A helical minibinder against a DUF3939 protein

A tyrosine on a beta strand lay at the heart of the binding site on the DUF3939 domain-containing protein from Bacillaceae. The site also included a helix carrying both basic and nonpolar side chains, and a patch with a lysine between two aspartates. All structures and binding effects described here were predicted by computation, and none was measured.

The target sequence was: MWRPFKKKHKKIYPTKDMSLDELKQGIRQYINDLPNEVPLSTLINDDLTINYQKLAPYLNARPIQTYYMSKETYDIFDENQKQLAEDLDYIQRAVDQYIQLSNELPVIHGDPYLKVSYHKLMKRGLITYRPTHEFFIDSKDHLINYARPK

The starting binder, 94 residues long, was: SEEEIRRVRADIRRLILESTHYISKNREAARAAAGQGDEEARQRFIAALDRIEARLDAIRDRLDEWRMPPEELRETLAQLEALYAELKEVARSQ

Predicted starting complex, target first:
């Protein structure tokens, strides 16, 4: 059954201090109304900020804080982590291209954590700079993580 | 077509990611609602989330995007689409 997306009058929402947990619950409520075929990434702006205009009706506020959200993994980062969010998406795209071209993971050989090899990515011309953070590949869905797996 | 298969792989990954996050958020909301209403309904909801999560995990455990033939990838996508639709229906019925 078609359910219309929550339609709002143009409404001014107050700005408010908002925790990451509150933001995540607002995103959950937003997803309730999002048509199933529409990716959640449409909530995320090109600069990886979250579209607070779309989210504000579900929060009944506009967050004061700037959060960044990866388009590739949906990880959410605070204001201090903009570069990490950008590097995550940058490297995820390069990893995807490498796997597509070579049918293998671009990892440091023998690494038990499947750490991404920037050398392999650069050799294929898939990246033009080396992020300072390390990333690790999940062998099943190929999503990268910015924390070493346990 | 190669472009079609690329889109299928992207949709598979998207649906796994969105299902995982949506289950997690709904479980958090259900736990926060303890003592605030019909406890049997709350427990049935958590059990439904657990069953859907088990199905998602089974799909993830069998996923081999690079070795699966295109037919299996399309079947996997269809299973994830059905799972995601069921998840949203279960969550909306709260």
């Amino acid at each position: 059954m078609w359910r219309p997306f929550k339609k709002k009058h143009k409404k001014i929402y107050p700005t408010k201090d908002m925790s990451l947990d509150e933001l995540k619950q607002g995103i959950r409520q937003y997803i309730n109304d999002l048509p199933n075929e529409v990716p959640l990434s449409t909530l995320i702006n090109d600069d990886l900020t979250i579209n607070y205009q779309k989210l504000a009706p579900y929060l009944n506020a506009r967050p004061i804080q700037t959060y960044y959200m990866s388009k590739e993994t949906y990880d959410i980062f605070d204001e201090n982590q903009k570069q990490l969010a950008e590097d995550l998406d940058y490297i995820q795209r390069a990893v995807d291209q490498y796997i597509q071209l070579s049918n293998e993971l671009p990892v440091i050989h023998g690494d038990p954590y499947l750490k991404v090899s920037y050398h392999k990515l650069m050799k294929r011309g898939l990246i033009t700079y080396r992020p300072t953070h390390e990333f690790f590949i999940d062998s099943k869905d190929h999503l990268i993580n910015y924390a070493r797996p346990k | 077509s190669e472009e079609e298969i690329r889109r299928v792989r992207a949709d598979i990954r998207r649906l796994i990611l969105e299902s995982t996050h949506y289950i997690s958020k709904n479980r958090e909301a259900a736990r926060a609602a303890a003592g605030q209403g019909d406890e049997e309904a709350r427990q049935r909801f958590i059990a439904a989330l657990d069953r859907i999560e088990a199905r998602l995990d089974a799909i993830r455990d069998r996923l081999d995007e690079w070795r699966m033939p295109p037919e299996e990838l399309r079947e996997t996508l269809a299973q994830l689409e059905a799972l995601y639709a069921e998840l949203k229906e279960v969550a909306r019925s709260q």

The binder's first helix laid Leu17, Glu18 and His21 against that tyrosine, target Tyr74. Its second helix presented Arg60 and Asp61 to the charged patch, and its third reached target Ile31, Asn32 and Asn36. Each step altered the parent sequence, meaning the best design up to that point.

The first step concerned Leu63Asp, in the loop after the binder's second helix. It was predicted to hurt binding severely. The leucine had rested against target Asp141, whereas the variant could not be placed on the target with confidence. A carboxylate there would probably have been repelled by Asp141, besides giving up nonpolar contact. The parent sequence kept its leucine.

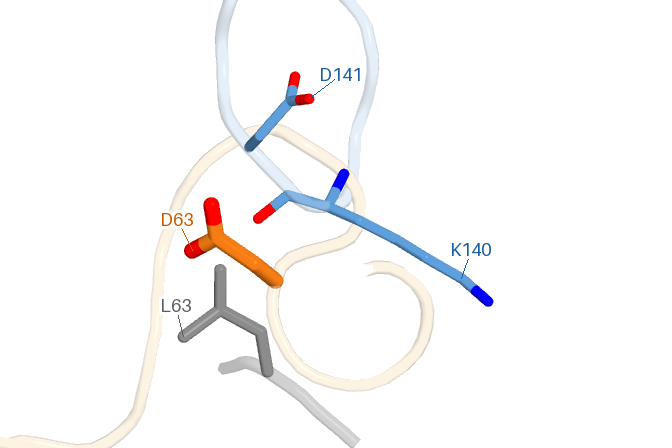
Leu63Asp is laid onto the earlier design's pose, with the old side chain in gray, the new one in orange, and target Lys140 and Asp141 in blue. The close-ups each come from a single predicted structure, whose polar contacts are dashed; the text goes by what most predictions agree on, which may be fewer bonds.

Arg6Gln, in the first helix, seemed to enhance predicted affinity and was carried forward. The arginine had only grazed target Gln100, and the glutamine made no lasting contact. Farther along, binder Ala29 came against target Arg28, while binder Asn26 lost its hydrogen bond to that residue and binder Tyr22 its packing against target Asn32. These shifts did not readily explain the gain.

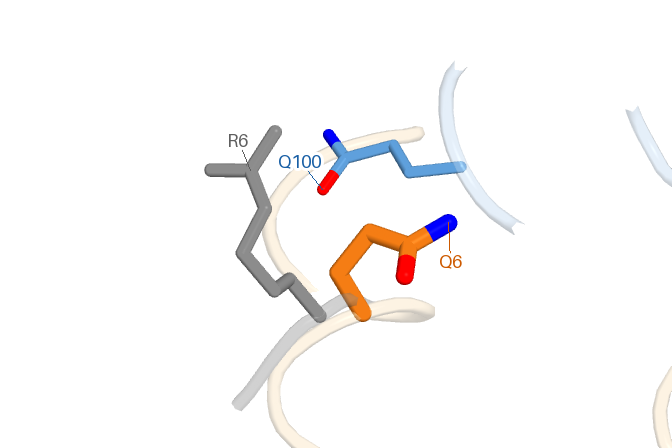
Arg6Gln is shown with target Gln100.

The modelled interface after Tyr22Trp and Lys88Leu, in the first and third helices, was plausibly far less stable, and the pair was dropped. Binder Tyr22 had touched target Ile31 and hydrogen-bonded to Asn32. Binder Lys88 had lain against both, donating hydrogen bonds to target Asn36 and the backbone of Ile31 and Leu34. No reliable binding arrangement emerged for the variant. A leucine side chain cannot supply those bonds, and tryptophan may have crowded its neighbours, but the two effects were not separated.

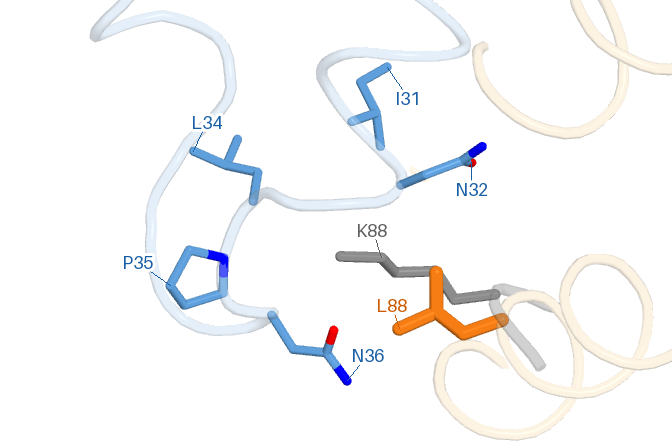
Lys88Leu is laid onto the earlier design's pose beside target Ile31, Asn32, Leu34, Pro35 and Asn36.

Next came Leu63Ile in the loop and Gln94Trp at the binder's C terminus. Together they were predicted to help binding, and both entered the parent sequence. Leucine by now only brushed target Lys140, as did isoleucine, and neither residue at position 94 held a steady contact. The gain may have been indirect, since binder Arg13 acquired a salt bridge to target Glu72 and binder Asn26 recovered its hydrogen bond to target Arg28.

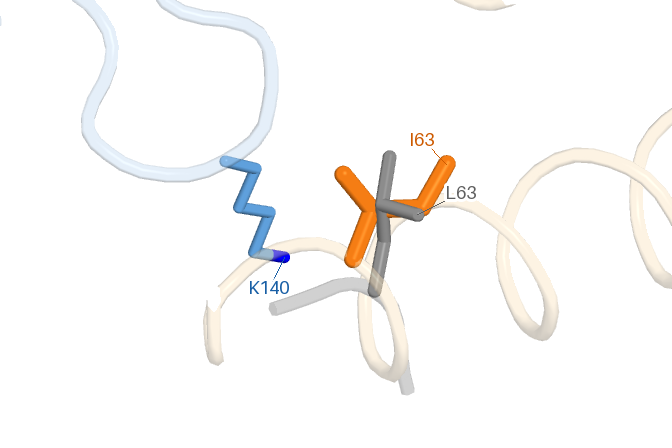
Leu63Ile is shown with target Lys140.

Arg60Gln, in the second helix, seemed to diminish computed affinity sharply and was set aside. The arginine had formed salt bridges with target Asp138 and Asp141, and without it the binder found no well-defined position. Glutamine, shorter and neutral, presumably could not offset the negative charge of this patch.

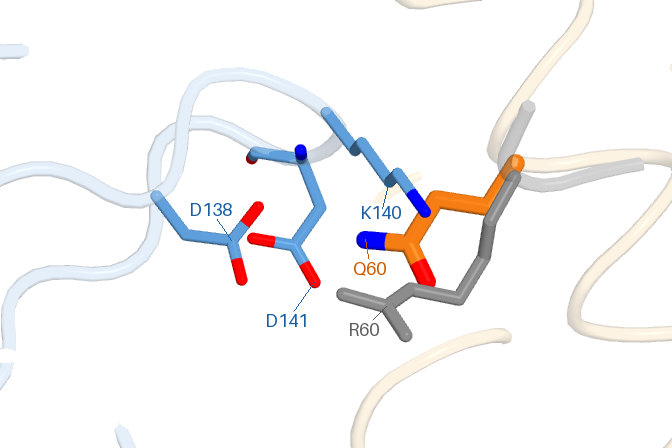
Arg60Gln is laid onto the earlier design's pose beside target Asp138, Lys140 and Asp141.

The predicted interface after Lys25Trp, in the first helix, was plausibly far more stable, and the mutation joined the parent sequence. The lysine had lain against target Lys24 and Arg28, with its positive charge close to that of Lys24. Tryptophan kept both contacts and reached target Ile27, Ile31 and Leu40, while its backbone hydrogen-bonded to target Gln25. The likely explanation was that a broad, neutral ring both relieved repulsion and covered nonpolar surface.

Elsewhere, binder Arg14 and His21 gained hydrogen bonds to the target backbone at Asn36 and Thr73, respectively, and binder Trp66 met target Ile99. Some contacts lapsed, including the salt bridge from binder Arg13 to target Glu72.

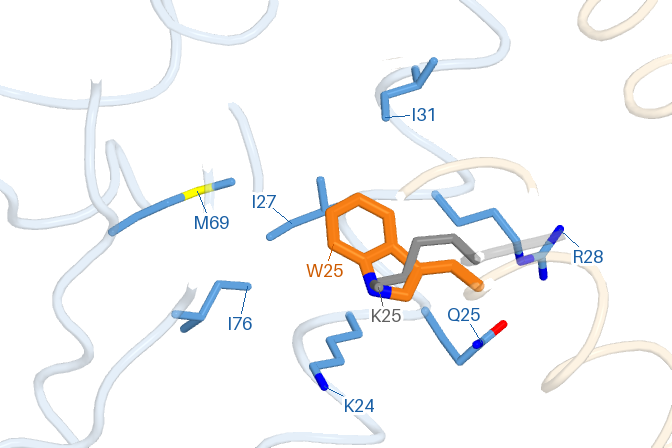
Lys25Trp is shown among target Lys24, Gln25, Ile27, Arg28, Ile31, Met69 and Ile76.

The following step paired Glu18Lys, in the first helix, with Trp66Tyr, in the loop. It was predicted to leave binding essentially unchanged and was not adopted. The glutamate had hydrogen-bonded to target Tyr74 and the backbone of Leu40. Lysine, a donor rather than an acceptor, still touched Leu40 but bonded to the target backbone at Asn36 and Val38. The smaller ring at position 66 retained target Ile99 and His142 while losing Asn103, Glu104 and Leu105. Binder Arg14 and Arg60 also shed contacts, so gains and losses may have cancelled.

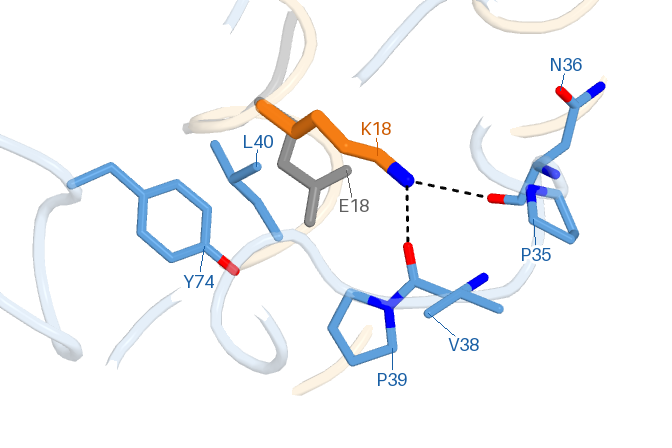
Glu18Lys is shown with target Pro35, Asn36, Val38, Pro39, Leu40 and Tyr74.

Arg14Lys and Asp61Ser, in the first and second helices, seemed to leave predicted affinity intact, and the parent sequence stood. The arginine had contacted target Asn36 and Pro39, whereas lysine turned to target Tyr74, the backbone of Lys71 and a salt bridge with Glu72. Serine gave up the aspartate's salt bridge and backbone hydrogen bond to target Lys140. The new ion pair perhaps helped compensate.

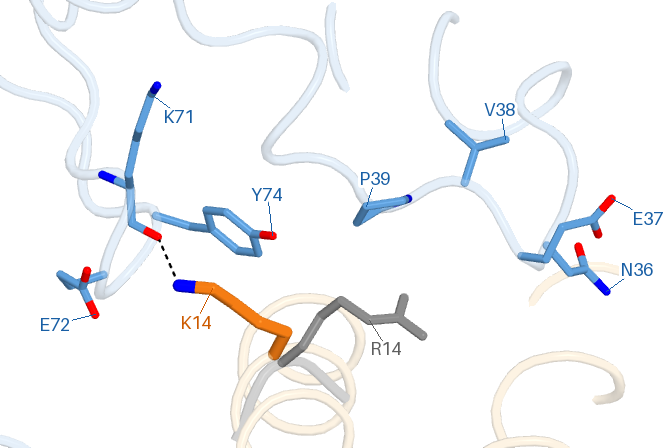
Arg14Lys is shown with target residues including Asn36, Pro39, Lys71, Glu72 and Tyr74.

The modelled interface after the loop mutations Ile63Leu and Glu65Leu was plausibly as stable as before, and neither was kept. Binder Leu63 lay against target Lys140 and Asp141, where isoleucine had scarcely reached Lys140. Binder Leu65 preserved the glutamate's contact with Asp141 and added a main-chain hydrogen bond to Lys140. The closer fit brought no evident advantage.

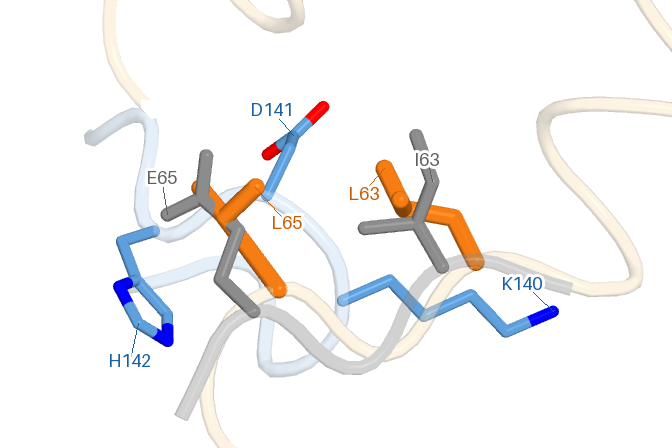
Glu65Leu and Ile63Leu are shown with target Lys140, Asp141 and His142.

Then came Leu17His and Lys88Gln, in the first and third helices. They were predicted to hurt binding greatly and were discarded. Histidine kept the leucine's contacts with target Tyr74 and Leu143 but lost Thr73. Glutamine kept the lysine's hydrogen bonds to the target backbone but lost the bond to Asn36 and the packing against Ile31 and Asn32. Burial of a polar ring, removal of a positive charge from beside backbone carbonyls, or both could have been responsible.

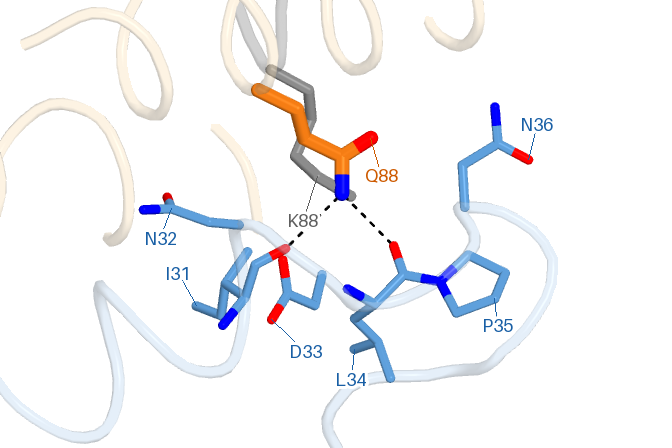
Lys88Gln is shown with the target stretch from Ile31 to Asn36.

Trp94Gln, restoring the binder's original C terminus, seemed to leave computed affinity intact, so the parent sequence retained tryptophan. Neither side chain engaged the target consistently. This suggested that the tryptophan, which had arrived with Leu63Ile, contributed little in this background.

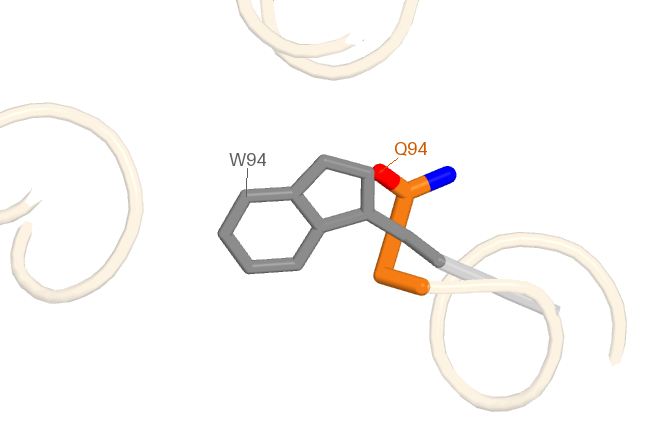
Trp94Gln is shown with no target residue close enough to be drawn.

The predicted interface after Arg92Asn, in the third helix, was plausibly about as stable as before, and arginine stayed. Both residues leaned on target Asn32 and hydrogen-bonded to its backbone. A neutral donor apparently sufficed there.

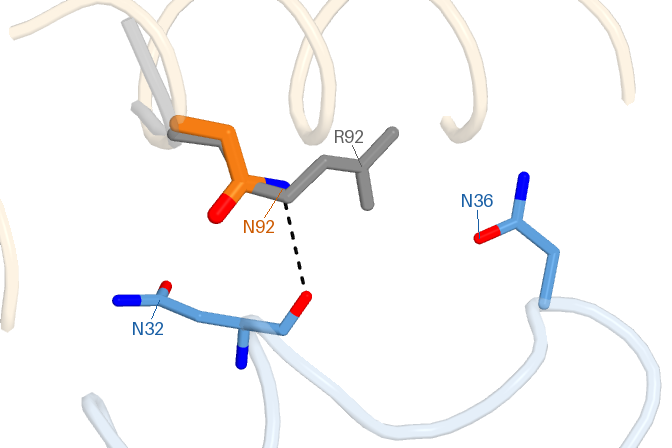
Arg92Asn is shown with target Asn32 and Asn36.

Another step combined Gln6His and Ala29Ser, both in the first helix. It made no appreciable difference to predicted binding and was not carried forward. Histidine lost the glutamine's glancing contact with target Gln100. Serine kept the alanine's contact with target Arg28 and added a hydrogen bond, perhaps worth little in competition with water. Binder Arg60 meanwhile lost its salt bridge to target Asp138.

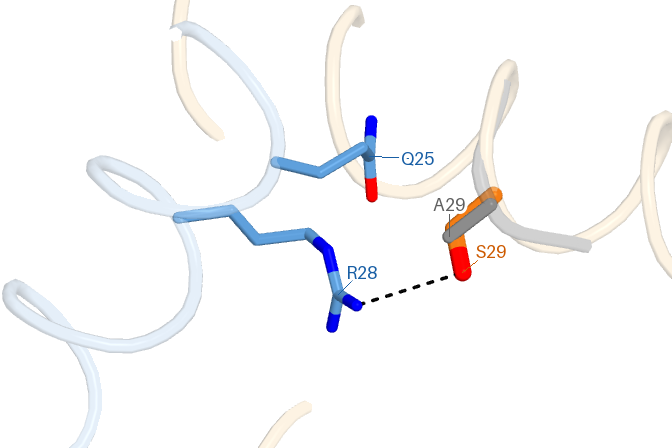
Ala29Ser is shown with target Gln25 and Arg28.

Leu17Phe, in the first helix, seemed to preserve predicted affinity, and leucine remained. Phenylalanine covered the same target residues, Thr73, Tyr74 and Leu143, and extended to Glu72, although the binder's salt bridges to target Asp138 and Lys140 lapsed. This surface appeared to accommodate a larger nonpolar group without rewarding it.

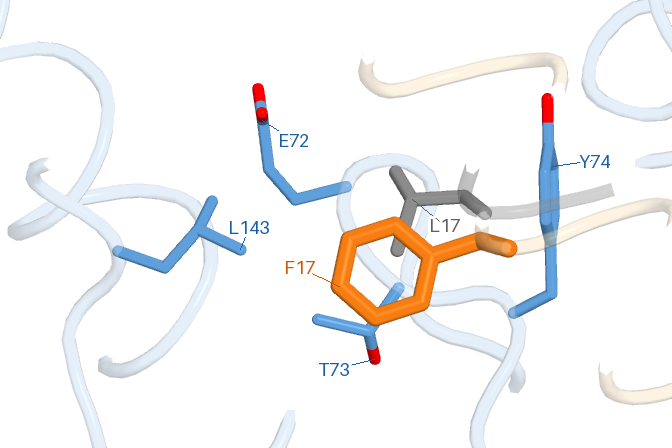
Leu17Phe is shown with target Glu72, Thr73, Tyr74 and Leu143.

The modelled interface after Tyr22Gln, also in the first helix, was plausibly no more or less stable, and the parent sequence was unchanged. Glutamine still touched target Ile31 but gave up the tyrosine's contact with Arg28 and hydrogen bond to Asn32, and binder Trp25 drew away from Ile31. The tyrosine thus looked dispensable, which hinted that the earlier loss with Tyr22Trp and Lys88Leu came from added bulk or the missing lysine.

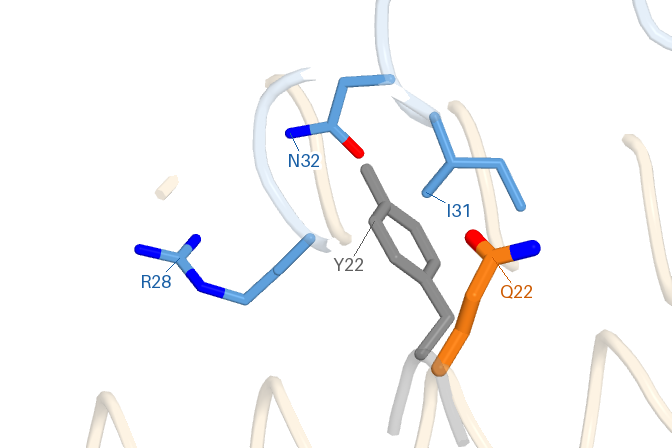
Tyr22Gln is shown with target Arg28, Ile31 and Asn32.

The best design overall carried Arg6Gln, Lys25Trp, Leu63Ile and Gln94Trp, and was predicted to bind far better than the start. Its sequence was: SEEEIQRVRADIRRLILESTHYISWNREAARAAAGQGDEEARQRFIAALDRIEARLDAIRDRIDEWRMPPEELRETLAQLEALYAELKEVARSW

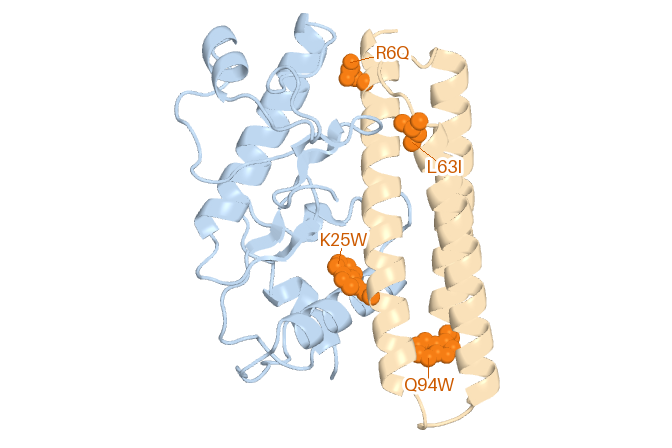
The whole final complex is shown with the target in pale blue, the binder in pale orange and the side chains that differ from the start as orange spheres.

The predictions favored a large, neutral aromatic side chain at binder position 25, against target Ile27, Ile31 and Leu40, and arginine at position 60, facing the target's aspartates. Of that arginine's salt bridges, the one to Asp138 could lapse without evident cost. They also favored leucine or phenylalanine at binder position 17, over target Tyr74 and Leu143, and lysine at position 88, although the evidence against other residues at these two positions came only from paired mutations. Binder positions 14, 18, 22, 61, 65, 66 and 92 tolerated alternatives. The choices to avoid, by these predictions, were lysine beside target Lys24, aspartate at binder position 63 beside target Asp141, and loss of the positive charge at binder position 60.